# Sequence changes in a nanobody designed against a PadR family regulator

The target was a PadR family transcriptional regulator from Euryarchaeota, possibly a single domain of it. Its site was largely helical, a phenylalanine-rich surface with polar and charged residues alongside. All structures and binding outcomes described here were computed, and none was measured.

Target sequence: MRDHKHQGRGFLSFLILWMLRNDKMNGSEITDEMEKRKGRRFSPGTIYPVLKKLKDKGLIIDDEEKRYSLTEKGKKELIIRIDNFFKSFHDLEEMRKYRNDYEQ

Starting nanobody (VHH, 122 residues): QVQLQESGGGLVQPGGSLRLSCAASGFTFGDSVTSWVRQAPGEGREWVSSILEVIGIIYYDDSVKGRFTIARDNVKNTLYLLMDSLKSDDTAVYYCTTGSLDDEGYVVRPVWGQGTQVTVSS

Predicted complex (target, then binder):
């Protein structure tokens, strides 16, 4: 049972930001790359709402050819999410000591 | 019920190789982040490598990059760490751990194994 988010779509925004880190990609290319990574194809009804949300937040922008890329805000957001991953491991020793102190 | 069990540790000479295994029981890895973390005597736990399955990427700590290879067999539900060119500094208990990557990038709801000892000694 998930405590934090609903299954299916809660992670797609991070993946899309990651895929756009070095290249521009249109919606079809994003869908194709997601299929390669996840082993299943996501529908336009799943992918395009996430793209719209990211664009509305100013994290991605599209060009005349509908290729998406990260804005400066999007690059910062991607870095923050990557940092949060490493924070989950960076604090392991501190978390272990904190719990042990309170359990002893 | 839900458990991770490491194996494959042992005593090896510098420059040697080992293959660690981590078998999951009571669950499947699925889209979990699967990781190796190590703890040397008297030290805190240090991250070694992860597979971020949802993103489809693999990360290594700089100290092991080029020497260690993490791999995952979803059919056998097993995570591996192939360690080559071992150094004395690699001596540690190696733990397998899993967790869910949340929307903000945190790894949550971790499951930990019991650990397997790797000793690199001449």
């Amino acid at each position: 049972m998930r405590d934090h988010k609903h299954q299916g779509r809660g992670f797609l925004s991070f993946l899309i930001l990651w895929m756009l880190r070095n290249d521009k990609m249109n919606g079809s290319e994003i869908t194709d790359e997601m299929e390669k990574r996840k082993g299943r194809r996501f529908s336009p009804g799943t992918i395009y709402p996430v793209l719209k949300k990211l664009k509305d937040k100013g994290l991605i922008i599209d060009d005349e050819e509908k290729r998406y890329s990260l804005t400066e805000k999007g690059k910062k957001e991607l870095i923050i999410r990557i940092d949060n991953f490493f924070k989950s491991f960076h604090d392991l020793e501190e978390m272990r000591k904190y719990r042990n102190d309170y359990e002893q | 019920q839900v458990q991770l069990q490491e194996s494959g540790g042992g005593l090896v000479q510098p420059g040697g190789s080992l293959r660690l295994s981590c078998a999951a029981s009571g669950f499947t890895f699925g889209d979990s982040v699967t990781s190796w973390v190590r703890q040397a005597p008297g030290e805190g736990r240090e991250w070694v490598s992860s597979i971020l399955e949802v993103i489809g990427i693999i990360y290594y700590d700089d100290s092991v990059k080029g020497r260690f290879t993490i791999a995952r067999d979803n059919v056998k539900n097993t995570l591996y760490l192939l360690m080559d060119s071992l150094k004395s500094d690699d001596t540690a208990v190696y733990y397998c751990t899993t967790g869910s990557l949340d929307d903000e990038g945190y790894v949550v709801r971790p499951v930990w194994g019991q650990g397997t000892q790797v000793t690199v000694s001449s």

Residues are numbered sequentially along each chain, not by an antibody scheme. In each round, a script changed the parent sequence, meaning the best design so far.

Round 1. After S35V+I57L+G105Y, predicted binding fell far below that of the parent sequence. Binder S35 had rested against target F89 and I57 against target W18, while G105 in CDR3 shared a backbone hydrogen bond with target F85. The variant could not be placed reliably, leaving the responsible change unclear.

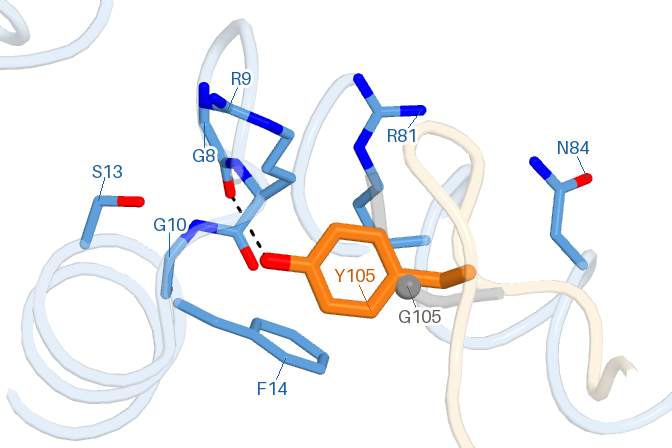
G105Y, with the old residue gray and the new orange, near target G10, S13, F14, R81 and N84 in blue. Each close-up shows one of several predicted models, with close polar atoms joined by dashes; some don't hold up in repeat predictions, and the text doesn't count them.

Round 2. The binder carrying L101M+G105L was predicted to perform far worse than the parent sequence. Binder L101 had lain against target F11 and F14, but no dependable complex emerged with the changes. Glycine lets backbones approach closely, so a side chain at binder position 105 may have obstructed the bond to target F85.

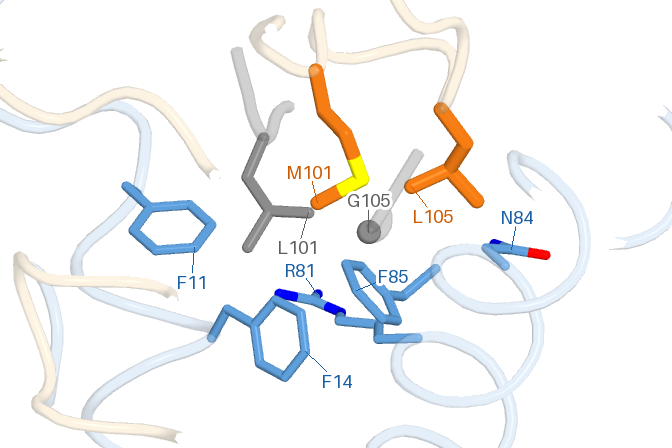
L101M+G105L overlaid on the parent pose, with target F11, F14, R81, N84 and F85.

Round 3. With Y106N+V107W, the modelled binder appeared to bind much less tightly. Binder Y106 had hydrogen-bonded to target N84, and V107 had fitted against target F85, S88 and F89. Tryptophan may have been too large for that space, although the variant's position was too uncertain to tell.

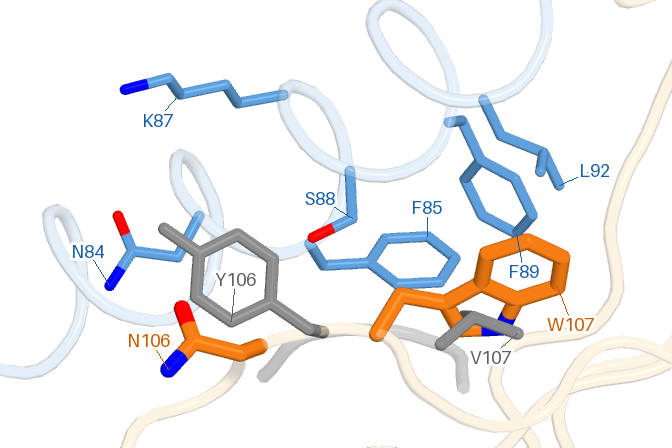
Y106N+V107W with target N84, F85, S88 and F89.

Round 4. When I55M+D102T was modelled, the complex was stabilized, and this variant became the parent sequence. In CDR2, M55 kept the contacts with target F14 and L15 and the backbone hydrogen bond to R37, while exchanging F11 for W18, plausibly through its longer, flexible side chain. Binder position 102 left target H4 and only grazed G10 and F14. Nearby, binder D103 gained contact with target F11 and a hydrogen bond to the F14 backbone. Either change could have supplied the benefit.

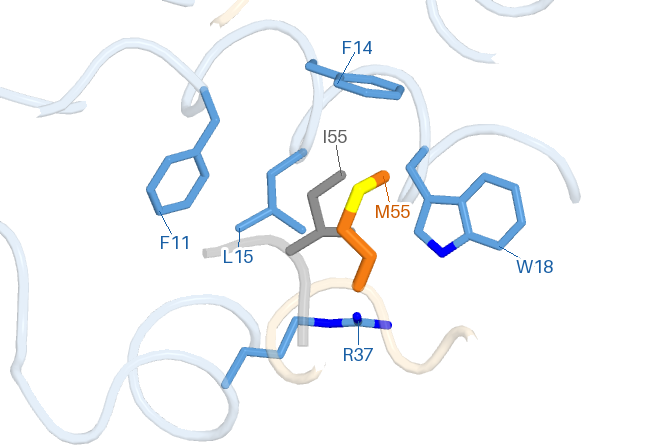
I55M with target F11, F14, L15, W18 and R37.

Round 5. Following S50P+D103L+G105N, computed binding dropped sharply. Binder S50 had only brushed the target, but D103 had formed a salt bridge with target R81 and hydrogen bonds with G10, S13 and F14. A leucine side chain can make neither kind of interaction. Binder G105 was also lost, and no trustworthy arrangement was found.

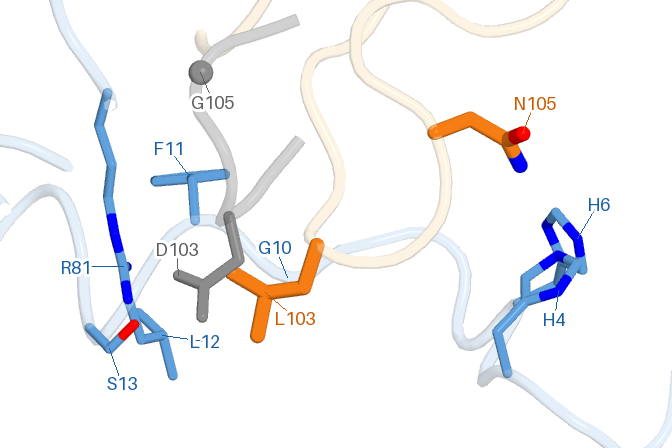
D103L+G105N overlaid on the parent pose, with target G10, F11, S13 and R81.

Round 6. The D31M+G105Y variant fell far short of the parent sequence in predicted binding. It gave up the CDR1 carboxylate that paired with target K38 and again put bulk in place of the CDR3 glycine. Both were plausible costs, but its binding geometry remained unresolved.

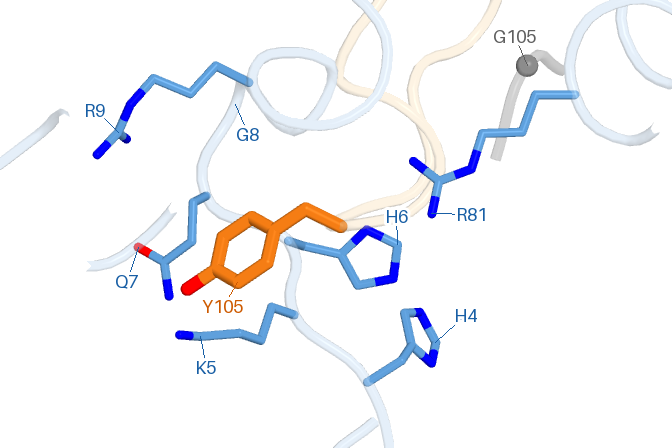
G105Y overlaid on the parent pose, with target H4 through R9 and R81.

Round 7. With L52V+D103W, the binder was expected to hold the target far less tightly. Binder V52 still touched target F85. W103 lay against target G10, S13, K53 and R81 and kept its backbone bond to R81, but the salt bridge and other hydrogen bonds disappeared. Aromatic bulk seemed a poor substitute for that polar network.

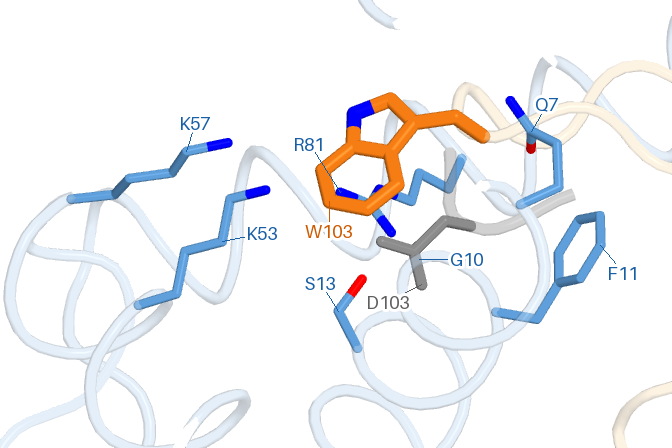
D103W with target G10, S13, K53 and R81.

Round 8. Modelling V54Y+D103N+G105E greatly destabilized the complex. Binder V54 had contacted target F11, and no reliable placement showed whether tyrosine could do so. Asparagine kept roughly the shape of binder D103 without its charge, but the accompanying changes prevented a clean test of charge.

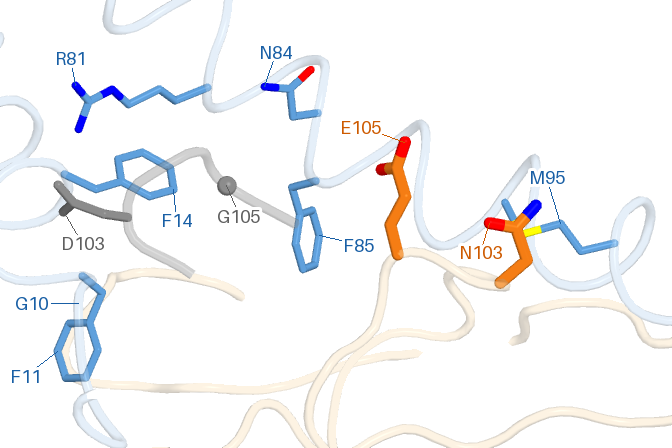
D103N+G105E overlaid on the parent pose, with target G10, F11, R81, N84 and F85.

Round 9. After L101I+E104Y, predicted binding rose, and both changes entered the parent sequence. Binder I101 reached target F11 and F85 as well as F14. Y104 kept the backbone bond to target N84 and added packing against R81, whose flat guanidinium group suits an aromatic partner. The binder also shifted, bringing V54 against target R37 and taking Y59 off target F86, so the gain could not be traced to one contact.

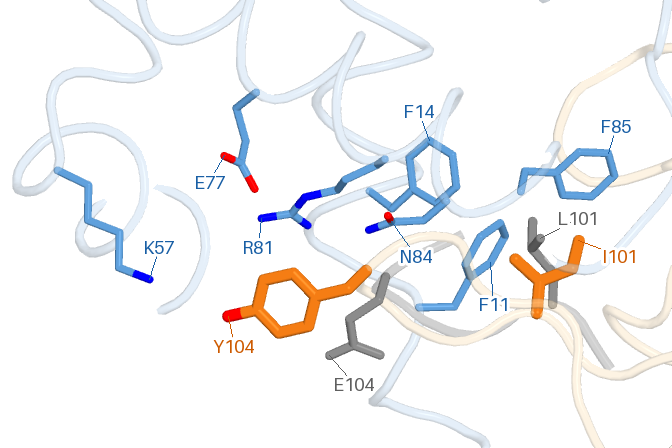
L101I+E104Y with target F11, F14, R81, N84 and F85.

Round 10. The binder bearing S32R+I57L+I101V was predicted to outperform the parent sequence and replaced it. As the pose shifted, binder L57 retained target W18 but traded L92, E94 and M95 for F85 and F86, a more aromatic setting that may suit leucine. Binder Y59 regained target F86, and the smaller V101 held target F11 and F14 while releasing F85. Binder position 32 made no lasting contact before or after.

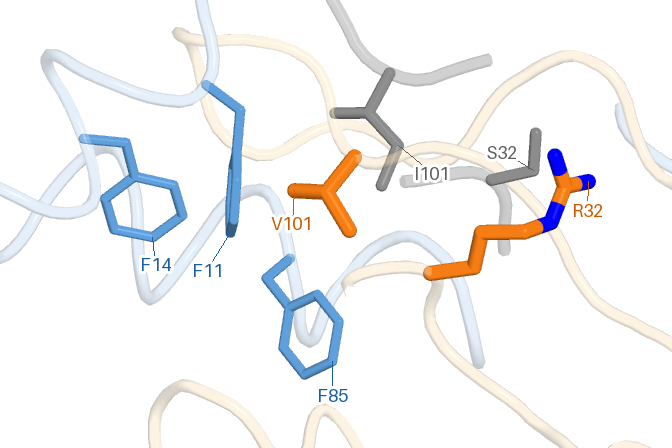
S32R+I101V with target F11, F14 and F85.

Round 11. With I58S+T102A, the binder appeared much more weakly bound in the model. Both original residues had touched the target only lightly, so their own contacts hardly explained the drop. The effect may have been indirect: the binder moved, its M55 and D103 both left target F11, and D103 lost its bond to the target S13 backbone.

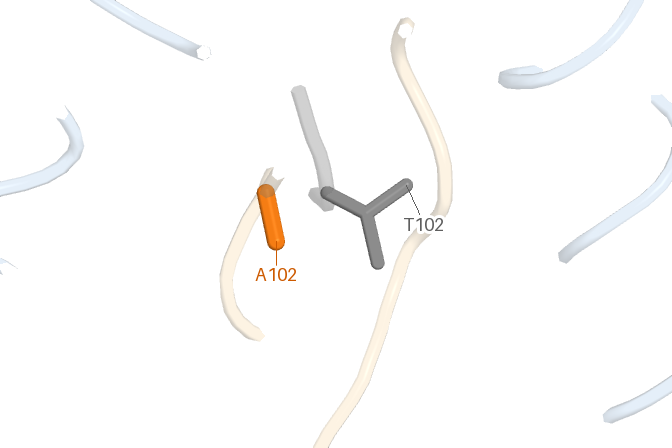
T102A, with no target residue near enough to be drawn.

Round 12. When D103S+R109L was modelled, the complex was strongly destabilized. Binder S103 kept the backbone bond to target R81 but lost the hydrogen bonds to S13, and binder Y104 no longer leaned on R81. A new contact between binder L109 and target M95, and a hydrogen bond from framework W47 to target S88, evidently did not compensate.

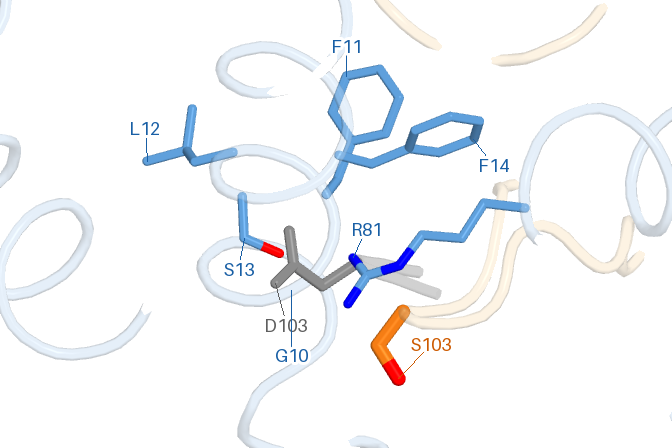
D103S with target G10, F11, S13 and R81.

Round 13. Following D31K+D103T+Y106S, computed binding declined steeply. The changes put a positive charge where binder D31 had paired with target K38, probably inviting repulsion, and replaced side chains that engaged target S13 and N84. No credible bound structure was obtained to separate these effects.

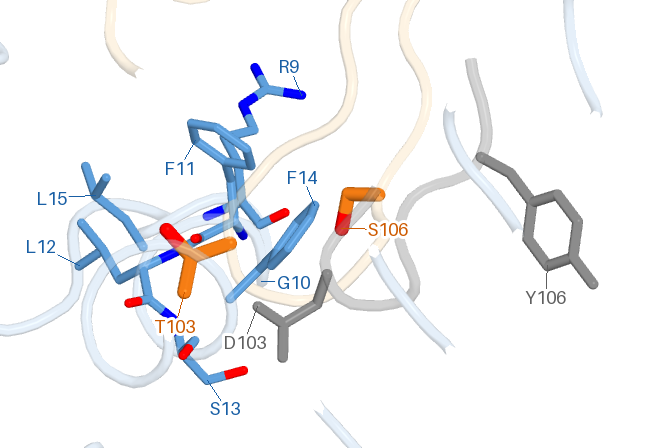
D103T+Y106S overlaid on the parent pose, with target R9 through L15.

Round 14. The L57I+R109G variant underperformed the parent sequence in predicted binding. Binder I57 kept target W18 but returned from F85 and F86 to L92, E94 and M95. Binder position 109 had no persistent contact in either form, making the lost aromatic packing the likelier cause, although glycine could also have loosened CDR3.

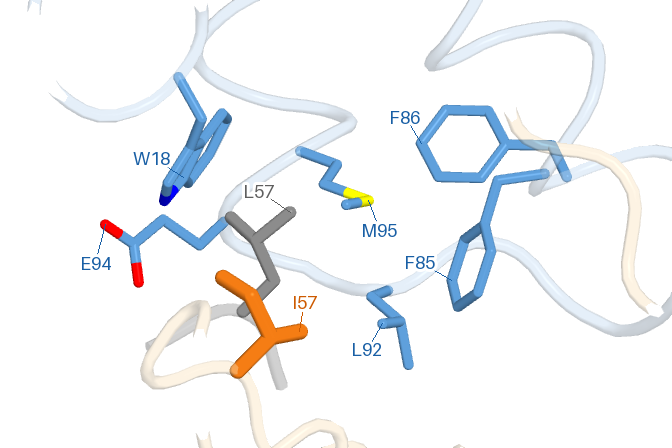
L57I with target W18, F85, F86, L92, E94 and M95.

Round 15. With L57I+Y104G+P110I, the binder was predicted to bind less tightly. Binder I57 again lacked contact with target F85 and F86, and Y59 slipped off F86 as the pose moved. Binder G104 preserved the backbone bond to target N84 but had no ring to lay against R81. Binder position 110 remained without a stable contact.

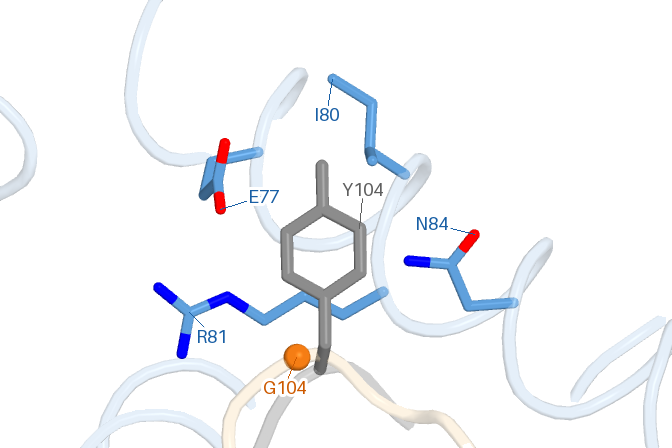
Y104G with target E77, I80, R81 and N84.

Round 16. Modelling S35R+Y59Q destabilized the complex. Binder R35 made fuller contact with target F89 than serine had, but Q59 reached only target F86, where tyrosine had spanned F86, F89 and H90. A broad ring probably covered this aromatic patch better than a polar amide.

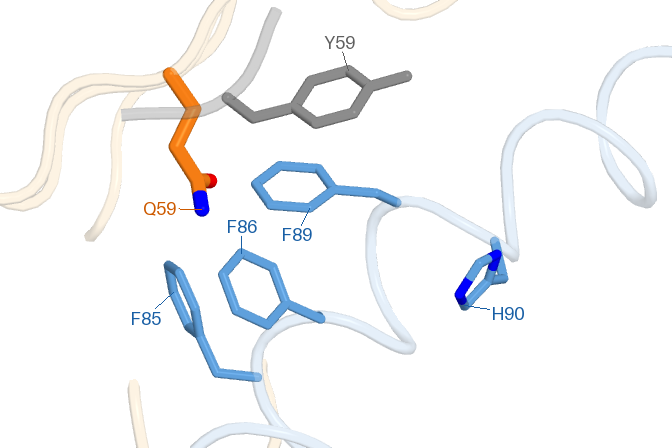
Y59Q with target F85, F86, F89 and H90.

Round 17. After Y59F+T102D+R109S, predicted binding moved far downward. Binder F59 touched target F85 and F86 but no longer F89 or H90, while contacts at binder positions 102 and 109 were unchanged. In the shifted pose, binder D31 lost target F11 and Y104 lost its packing on target R81. The tyrosine hydroxyl may have mattered, but it was not tested alone.

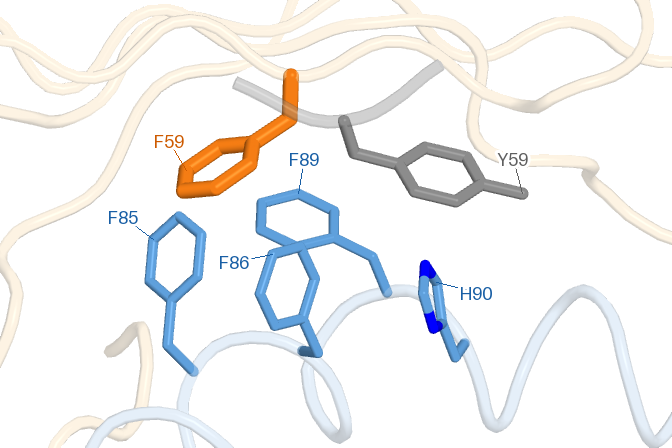
Y59F with target F85, F86, F89 and H90.

The best design overall came from round 10 and carried S32R+I55M+I57L+L101V+D102T+E104Y. It was predicted to bind far better than the starting nanobody, with a confidently modelled interface.

Final sequence: QVQLQESGGGLVQPGGSLRLSCAASGFTFGDRVTSWVRQAPGEGREWVSSILEVMGLIYYDDSVKGRFTIARDNVKNTLYLLMDSLKSDDTAVYYCTTGSVTDYGYVVRPVWGQGTQVTVSS

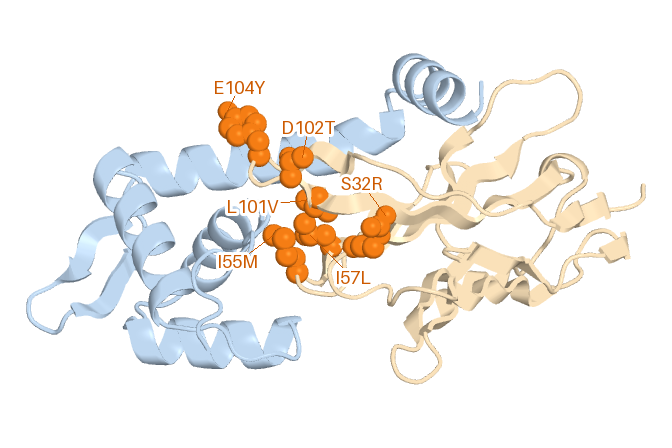
The final complex, with the target pale blue, the binder pale orange and side chains that differ from the start as orange spheres.

The predictions favored a binder that covered the target's aromatic surface with hydrophobic side chains. In the binder, L52, V54, M55 and V101 gathered around target F11, L57 bridged target W18, F85 and F86, and Y59 spanned target F86, F89 and H90. Binder V33, W47 and the compact V107 completed the cover of target F85 and F89.

They also favored specific polar partners: aspartate at binder position 31 for target K38, aspartate at 103 for target S13, and tyrosines at 104 and 106 for target R81 and N84. The CDR3 backbone at 103, 104, 105 and 107 hydrogen-bonded along the target helix from R81 to S88. Threonine at binder position 102 accompanied the better designs despite little direct contact.

The clearest changes to avoid were replacements of binder D103 or G105, since every variant containing one fared far worse. Tryptophan at binder position 107, loss of the acid at 31, a return to isoleucine at 57 and replacement of Y59 also accompanied weaker predicted binding. Because every round combined changes, these preferences for individual positions remain inferences.